The starting design is a nanobody modeled against a BlaI/MecI/CopY family transcriptional regulator from Actinomycetota. The structures are computed, not measured, so every effect on binding is a prediction.

Target: MAKKPVLEMKIMDILWDAGTGLTPGEVRDRMGVEHQVAYTTVMTVMVRLLKKGRLARTRRGRAYSYEPTENRAEYVARRMEELLHAAGDRSTALARFLENLSASERHDVRRALDEQ

Starting nanobody: QVQLVESGGGSVQAGGSLRLSCVASGDIFSSRPMGWFRQAPGKEREGVAALRAPTGHTYYADSVKGRFTVSLDNAKNTVYLQMNSLKPEDTALYYCAAAPRPGVISLVPEDYGYWGQGTQVTVSA

Predicted structure:
């Protein structure tokens, strides 16, 4: 039995990977057999995500198509900012974060800062 | 009582521009999502653009992306729909709507609880 936060995140991952709006049925189909979640449960969680402002919806045929209001990078960046503000000592948190970057990630950070 | 009043409709040739306005009685848009909708004769009402105050997130129907822009002037309790590069298929009665609850951004008419009377937009070839 999946907990609500796990199911919400699974649904968001499916929607981000799709790159287009999906109906609850299409989301459920992409969950695979190991997640055997009822259609009505998927729909209920997607409506909850809509009410939280994490999804937007439009009509597609006889069903609603849902898509994220933020892409994955935007969501992650917002969560990183929230965590950093909660850190108390932002300089120490940043230093520890930077210490654990791969060479590839360090290059990406350097490039992003240079483009400022 | 809460009222929404649209204005700015009219006739224009294809390729032209119009700006629609929607004024609310009371401070309704500062805390509620809004949407612009349209209905052509013989067709169902369809979502055009939505805006979620105060965050400013917007969501557009594919048919109008890049041509239409929704914006909010919170001080005037007024929402605008700037319509550029108009096409004959944009001809419709345009409605302003507000959601009954905060947080929802949607192009589905059933998600909205307050509606204006509509303003006609006619685009000739």
């Amino acid at each position: 039995m999946a907990k609500k936060p796990v199911l919400e995140m699974k649904i968001m991952d499916i929607l981000w990977d799709a790159g287009t709006g999906l109906t609850p049925g299409e989301v459920r189909d992409r969950m695979g057999v190991e997640h055997q979640v009822a259609y009505t449960t998927v729909m209920t969680v997607m409506v909850r995500l809509l009410k939280k402002g994490r999804l937007a919806r439009t009509r597609r045929g006889r069903a609603y198509s849902y898509e994220p209001t933020e892409n994955r990078a935007e969501y992650v960046a917002r969560r990183m900012e929230e965590l950093l503000h909660a850190a108390g000592d932002r300089s120490t948190a940043l230093a520890r974060f930077l210490e654990n970057l791969s060479a590839s990630e360090r290059h990406d950070v350097r490039r992003a800062l240079d483009e400022q | 009582q809460v009222q929404l009043v649209e204005s700015g409709g009219g006739s224009v040739q294809a390729g032209g521009s119009l700006r629609l306005s929607c004024v609310a009685s009371g401070d309704i848009f500062s805390s509620r999502p809004m949407g612009w909708f349209r209905q052509a004769p013989g067709k169902e009402r369809e979502g055009v653009a939505a805006l979620r105050a105060p965050t400013g997130h917007t969501y557009y129907a594919d048919s109008v992306k890049g041509r239409f822009t929704v914006s909010l002037d919170n001080a005037k309790n007024t929402v605008y729909l700037q319509m550029n590069s108009l096409k004959p298929e944009d001809t419709a009665l345009y409605y302003c709507a507000a959601a009954p609850r905060p947080g929802v951004i949607s192009l589905v008419p059933e998600d909205y609880g307050y509606w204006g009377q509509g303003t006609q937009v006619t685009v000739s070839a």

Numbering runs sequentially along each chain, not by an antibody scheme. The binder's CDR3 lies along a target strand, with L107 hydrogen-bonded backbone to backbone with target R57. Binder V104, I105 and V108 add nonpolar packing, while E110 and D111 form salt bridges with target R59 and R57, respectively. From CDR2, binder R52 hydrogen-bonds to target G53, and Y59 rests on target A56, R57 and E67.

Each step replaces binder residues in the reference, the best design so far.

## Step 1

Q: What do G103Q and D111E do together?

A: They are predicted to destabilize the complex. Binder G103 made a backbone hydrogen bond with target G53, and D111 paired with target R57. Glutamate keeps the charge but is longer, and glutamine adds bulk. No reliable pose emerges to show which matters.

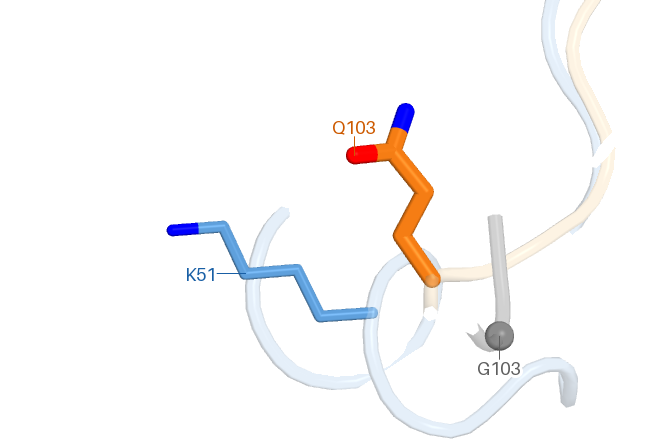
G103Q overlaid on the earlier pose near target K51, with the old side chain gray, the new one orange and target residues blue. Each close-up shows one of several predicted models, with close polar atoms joined by dashes; only those that persist from model to model count as bonds in the text.

## Step 2

Q: How do Y59H and P102S fare?

A: The pair gives a predicted loss. Binder Y59 covered target A56, R57 and E67, whereas P102 only grazed target K51. Histidine's smaller ring may cover less, but the pose is uncertain and serine could also loosen CDR3.

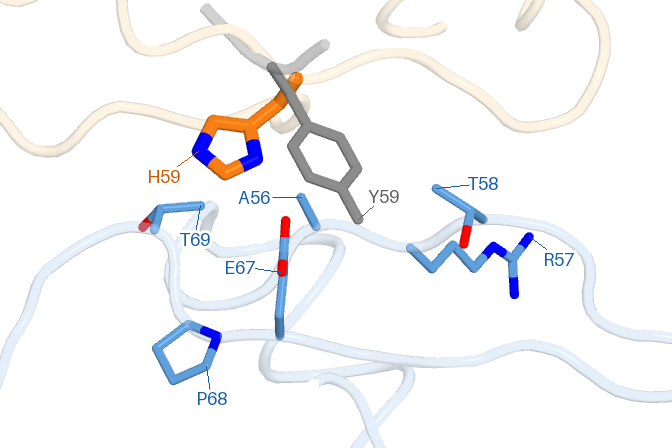
Y59H with target A56, R57, T58, E67, P68 and T69.

## Step 3

Q: What follows from I105P with E110T?

A: A predicted loss follows, with no dependable pose. Binder I105 lay against target A56, and E110 paired with target R59. Proline lacks a backbone hydrogen-bond donor and threonine lacks the charge, so either could be responsible.

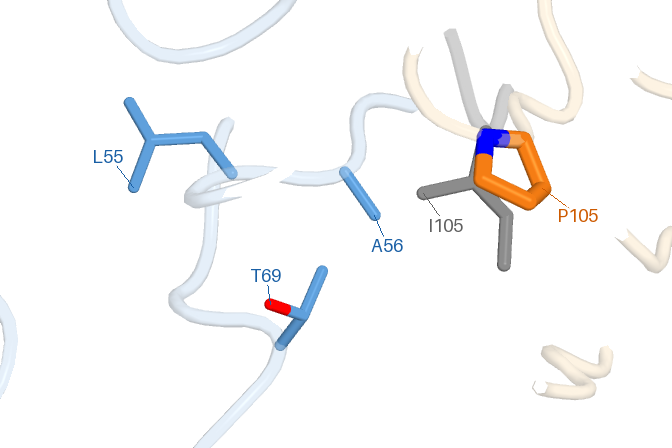
I105P overlaid on the earlier pose near target L55, A56 and T69.

## Step 4

Q: What happens with G103L and I105V?

A: The combination is predicted to destabilize the complex. It enlarges the residue bonded to target G53 and trims the one touching target A56. The variant cannot be placed confidently, so contacts offer no explanation.

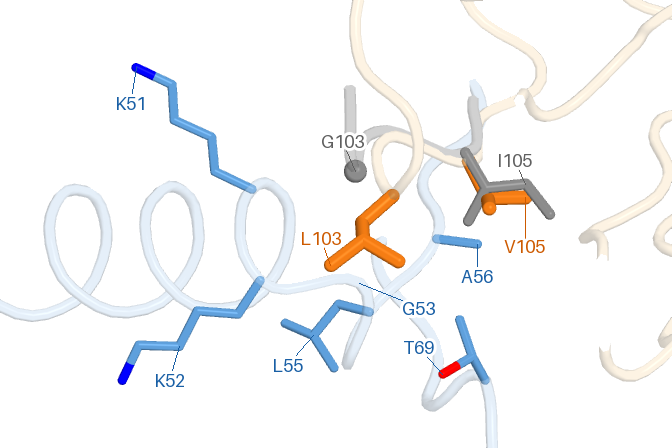
G103L and I105V with target K51, K52, G53, L55, A56 and T69.

## Step 5

Q: What is the effect of S106A?

A: It is a predicted loss, and the pose becomes uncertain. Binder S106 only brushed target R57, which explains little. Its hydroxyl may help shape CDR3.

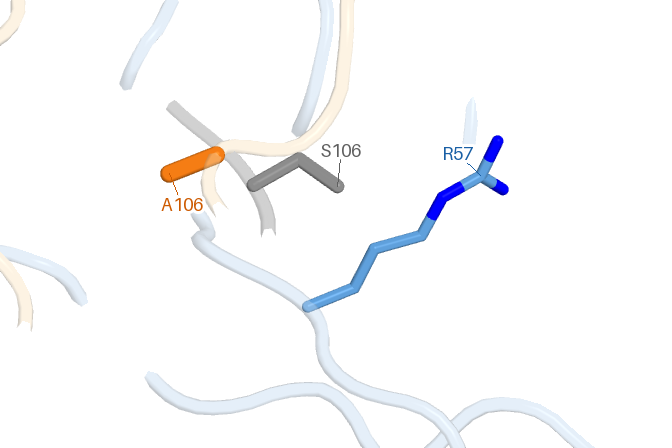
S106A overlaid on the earlier pose near target R57.

## Step 6

Q: How do H57Y and I105V fare?

A: They are predicted to stabilize the complex and enter the reference. Binder H57 had no steady contact, but the longer tyrosine reaches target T69. Binder V105 still touches target A56 and adds a backbone hydrogen bond with target R57, while binder R52 stops packing against target G53. Either replacement could drive the gain.

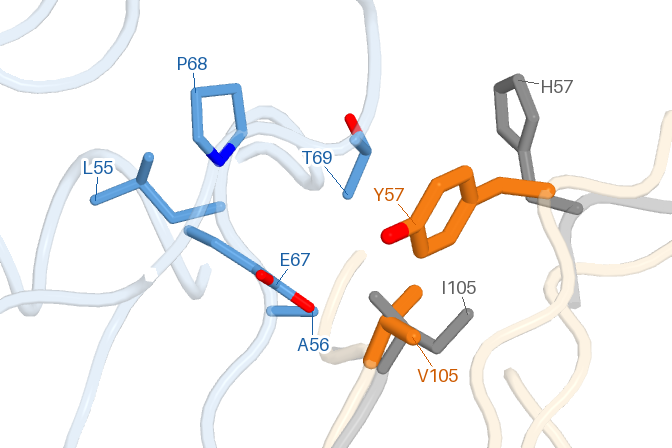
H57Y and I105V with target L55, A56, E67, P68 and T69.

## Step 7

Q: What comes of Y59S with L107V?

A: The result is a large predicted loss, without a trustworthy pose. Binder Y59 spanned target A56, R57, T58 and E67, and L107 rested on target T58 while bonding to the strand's backbone. Both side chains shrink, plausibly giving up packing.

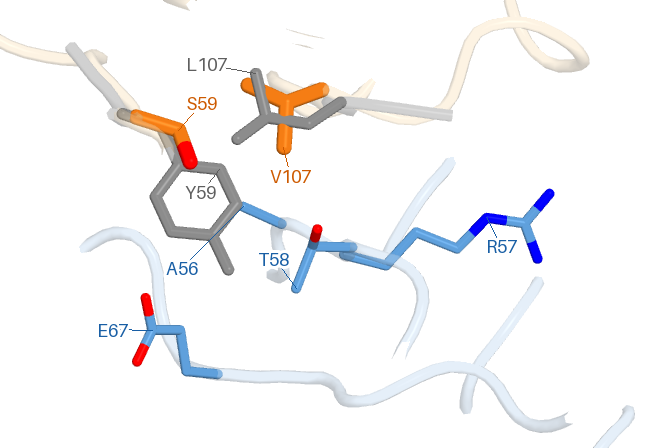
Y59S and L107V overlaid on the earlier pose near target A56, R57, T58 and E67.

## Step 8

Q: What does Y57Q do?

A: It is predicted to destabilize the complex sharply, leaving no clear pose. Binder Y57 lay on target T69. Glutamine can hydrogen-bond but has no broad, flat face, suggesting that tyrosine's ring matters.

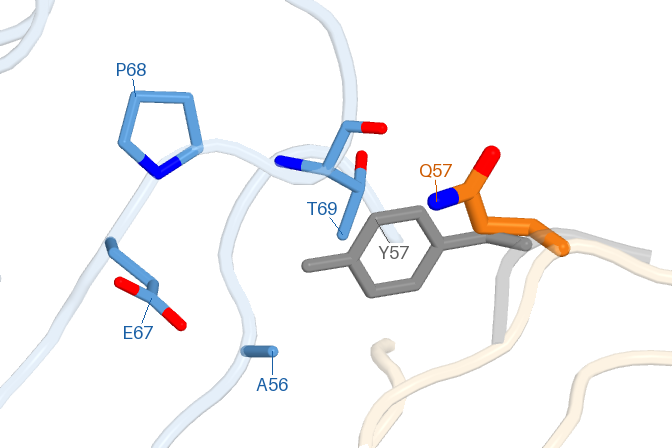
Y57Q overlaid on the earlier pose near target A56, E67, P68 and T69.

## Step 9

Q: What follows from P54S?

A: It brings a large predicted gain and joins the reference. Neither residue steadily touches the target, but binder Y57 now also packs against target A56 and hydrogen-bonds to target E67. Removing the rigid proline may let CDR2 settle better. The backbone bonds from binder G103 to target G53 and binder V105 to target R57 disappear.

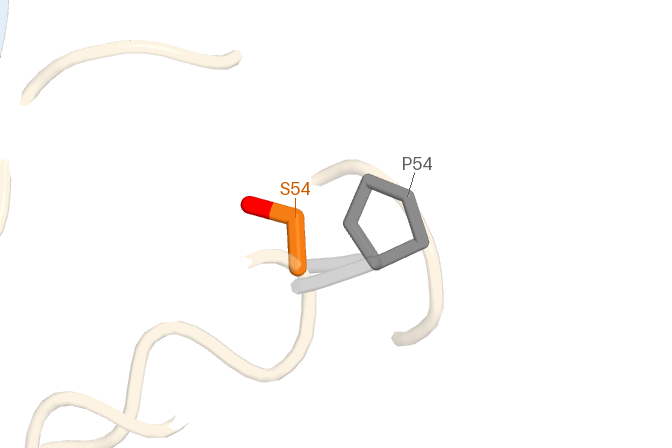
P54S, with no target residue close enough to draw.

## Step 10

Q: How does D111G fare?

A: It is predicted to destabilize the complex strongly, and no firm pose remains. Binder D111 formed a salt bridge with target R57. Glycine removes that charge and adds flexibility, both plausible costs.

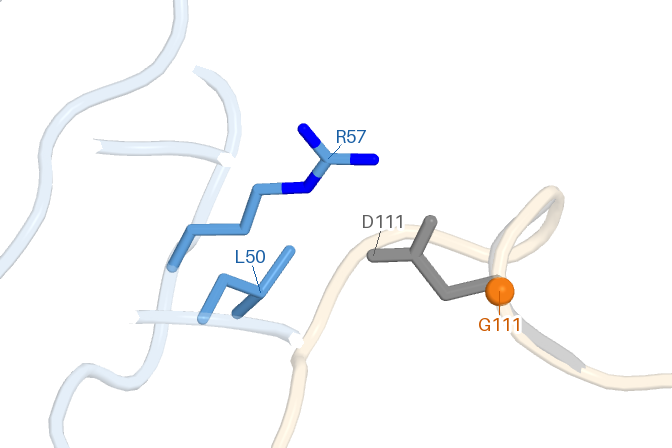
D111G overlaid on the earlier pose near target L50 and R57.

## Step 11

Q: What do P100S and G103L do together?

A: They yield a predicted gain, and the reference takes both. Binder position 100 has no steady contact before or after. Glycine at 103 only skimmed the target, whereas leucine packs on target K52, probably along its hydrocarbon stem. Binder R101 now meets target K51, and V105 regains its backbone bond.

Credit cannot be divided. Both G103L and I105V were in step 4's predicted loss, so the surrounding sequence seems to matter.

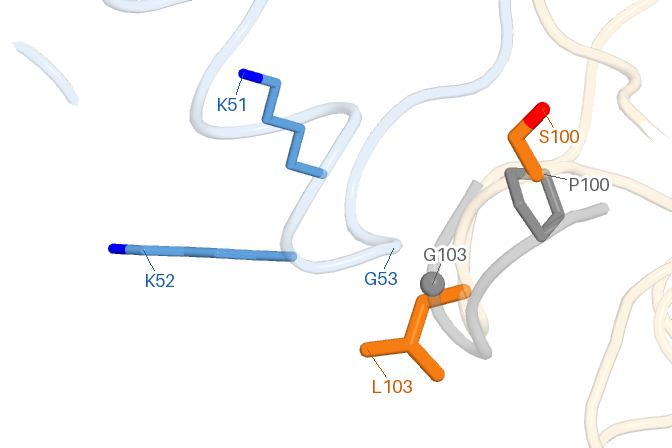
P100S and G103L with target K51, K52 and G53.

## Step 12

Q: What is the effect of F29I?

A: Predicted stability is about the same, so the reference stands. Neither side chain at this CDR1 position holds a contact with the target.

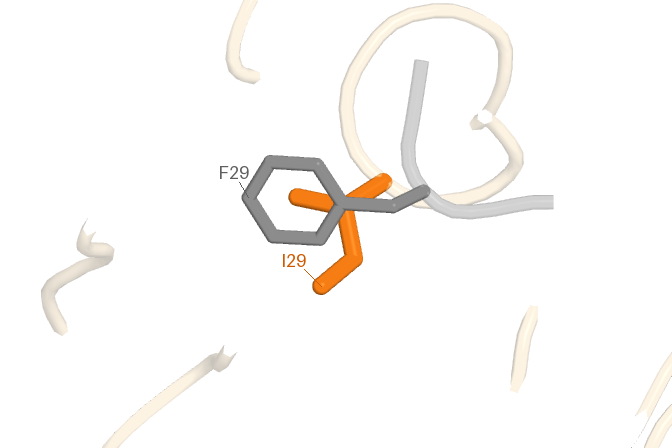
F29I, with no target residue within drawing range.

## Step 13

Q: What happens with R52P?

A: A large predicted loss results. Binder R52 packed on target G53 and hydrogen-bonded to its backbone and to target T69. Proline keeps none of this, and binder Y57 also loses target A56, E67 and T69. The damage appears to spread through CDR2.

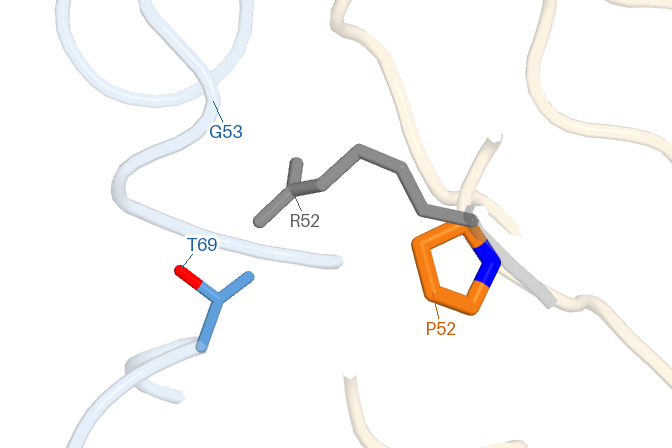
R52P with target G53 and T69.

## Step 14

Q: How do S31R and R101S fare?

A: They leave predicted stability essentially unchanged and are not kept. Binder position 31 makes no steady contact either way. Binder R101 packed against target K51 despite their shared positive charge. Serine removes both packing and repulsion, which may cancel out.

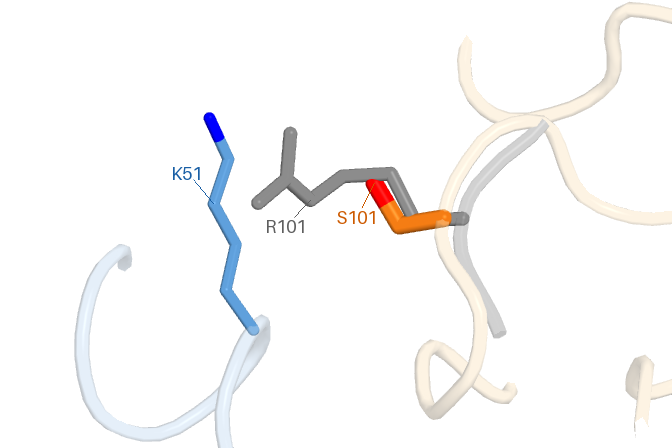
R101S with target K51.

## Step 15

Q: What does S31R do alone?

A: The prediction hardly moves, and the reference stays. Arginine, like serine, finds no lasting target partner. This suggests that R101S was also roughly neutral in step 14.

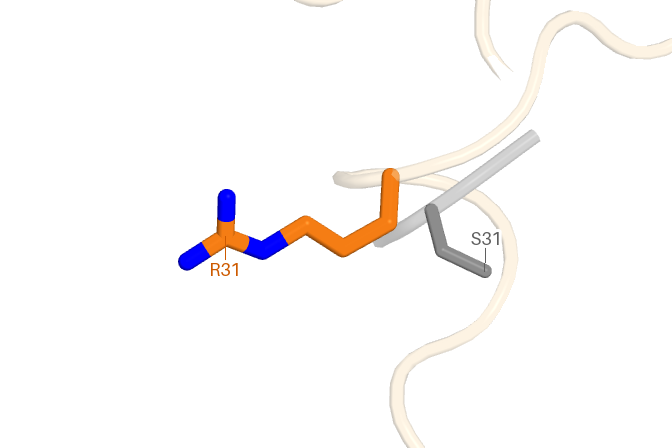
S31R, with no target residue near enough to show.

## Step 16

Q: What comes of Y57T with S106N?

A: They are predicted to destabilize the complex greatly, and the pose is unresolved. Binder Y57 touched target A56 and T69 and hydrogen-bonded to target E67, a span threonine is probably too short to cover. Binder S106 only grazed target R57, but its replacement may contribute, given step 5.

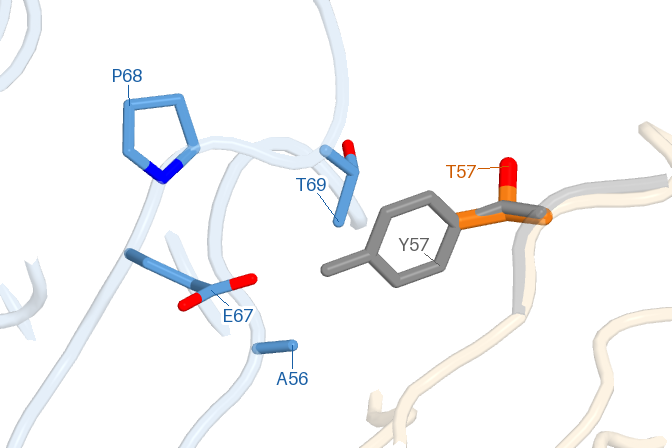
Y57T overlaid on the earlier pose near target A56, E67, P68 and T69.

## Step 17

Q: What follows from L103Y with S106T?

A: The outcome is a large predicted loss, with no convincing pose. Tyrosine may be too bulky where binder L103 met target K52, or threonine's branch may crowd position 106 beside target R57. The two effects cannot be separated.

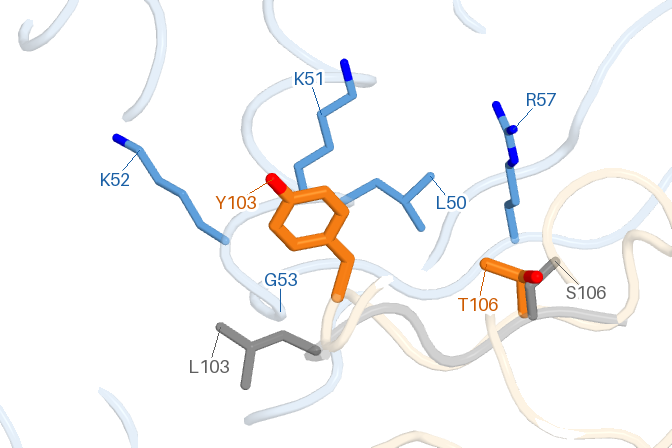
L103Y and S106T overlaid on the earlier pose near target L50, K51, K52, G53 and R57.

## The resulting design

The best design comes from step 11 and carries P54S, H57Y, P100S, G103L and I105V. Its interface is confidently modeled, with a large predicted gain over the start.

Final nanobody: QVQLVESGGGSVQAGGSLRLSCVASGDIFSSRPMGWFRQAPGKEREGVAALRASTGYTYYADSVKGRFTVSLDNAKNTVYLQMNSLKPEDTALYYCAAASRPLVVSLVPEDYGYWGQGTQVTVSA

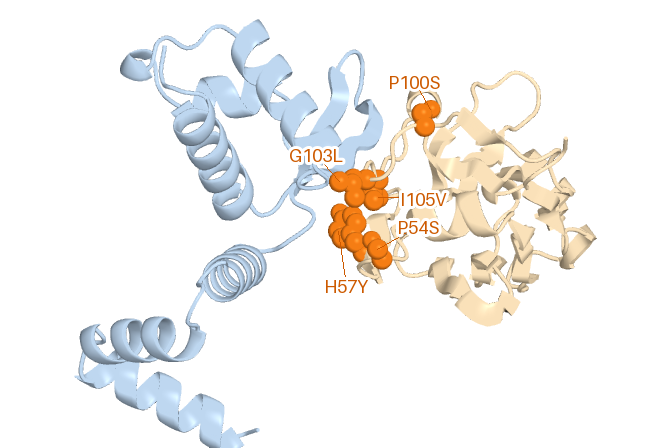
The final complex, with the target pale blue, the binder pale orange and side chains that differ from the start as orange spheres.

## What this target wants

The predictions favor a CDR3 that pairs with the target's strand, using backbone bonds from binder V105 and L107 to target R57. Nonpolar side chains at binder 103, 104, 105, 107 and 108 cover target K52, L50, A56, T58 and Y64. Acidic residues at binder 110 and 111 match the target's arginines, with more direct support for D111.

In CDR2, the models favor arginine at 52 for hydrogen bonds to target G53 and T69, tyrosines at 57 and 59 over target A56 and E67, and serine rather than proline at 54. Binder positions 29, 31 and probably 101 tolerate the replacements tried.

The predictions argue against proline at binder 52, shrinking either CDR2 tyrosine, or removing D111. They also favor keeping S106, since every variant that replaces it shows a predicted loss, though only alanine is tried alone.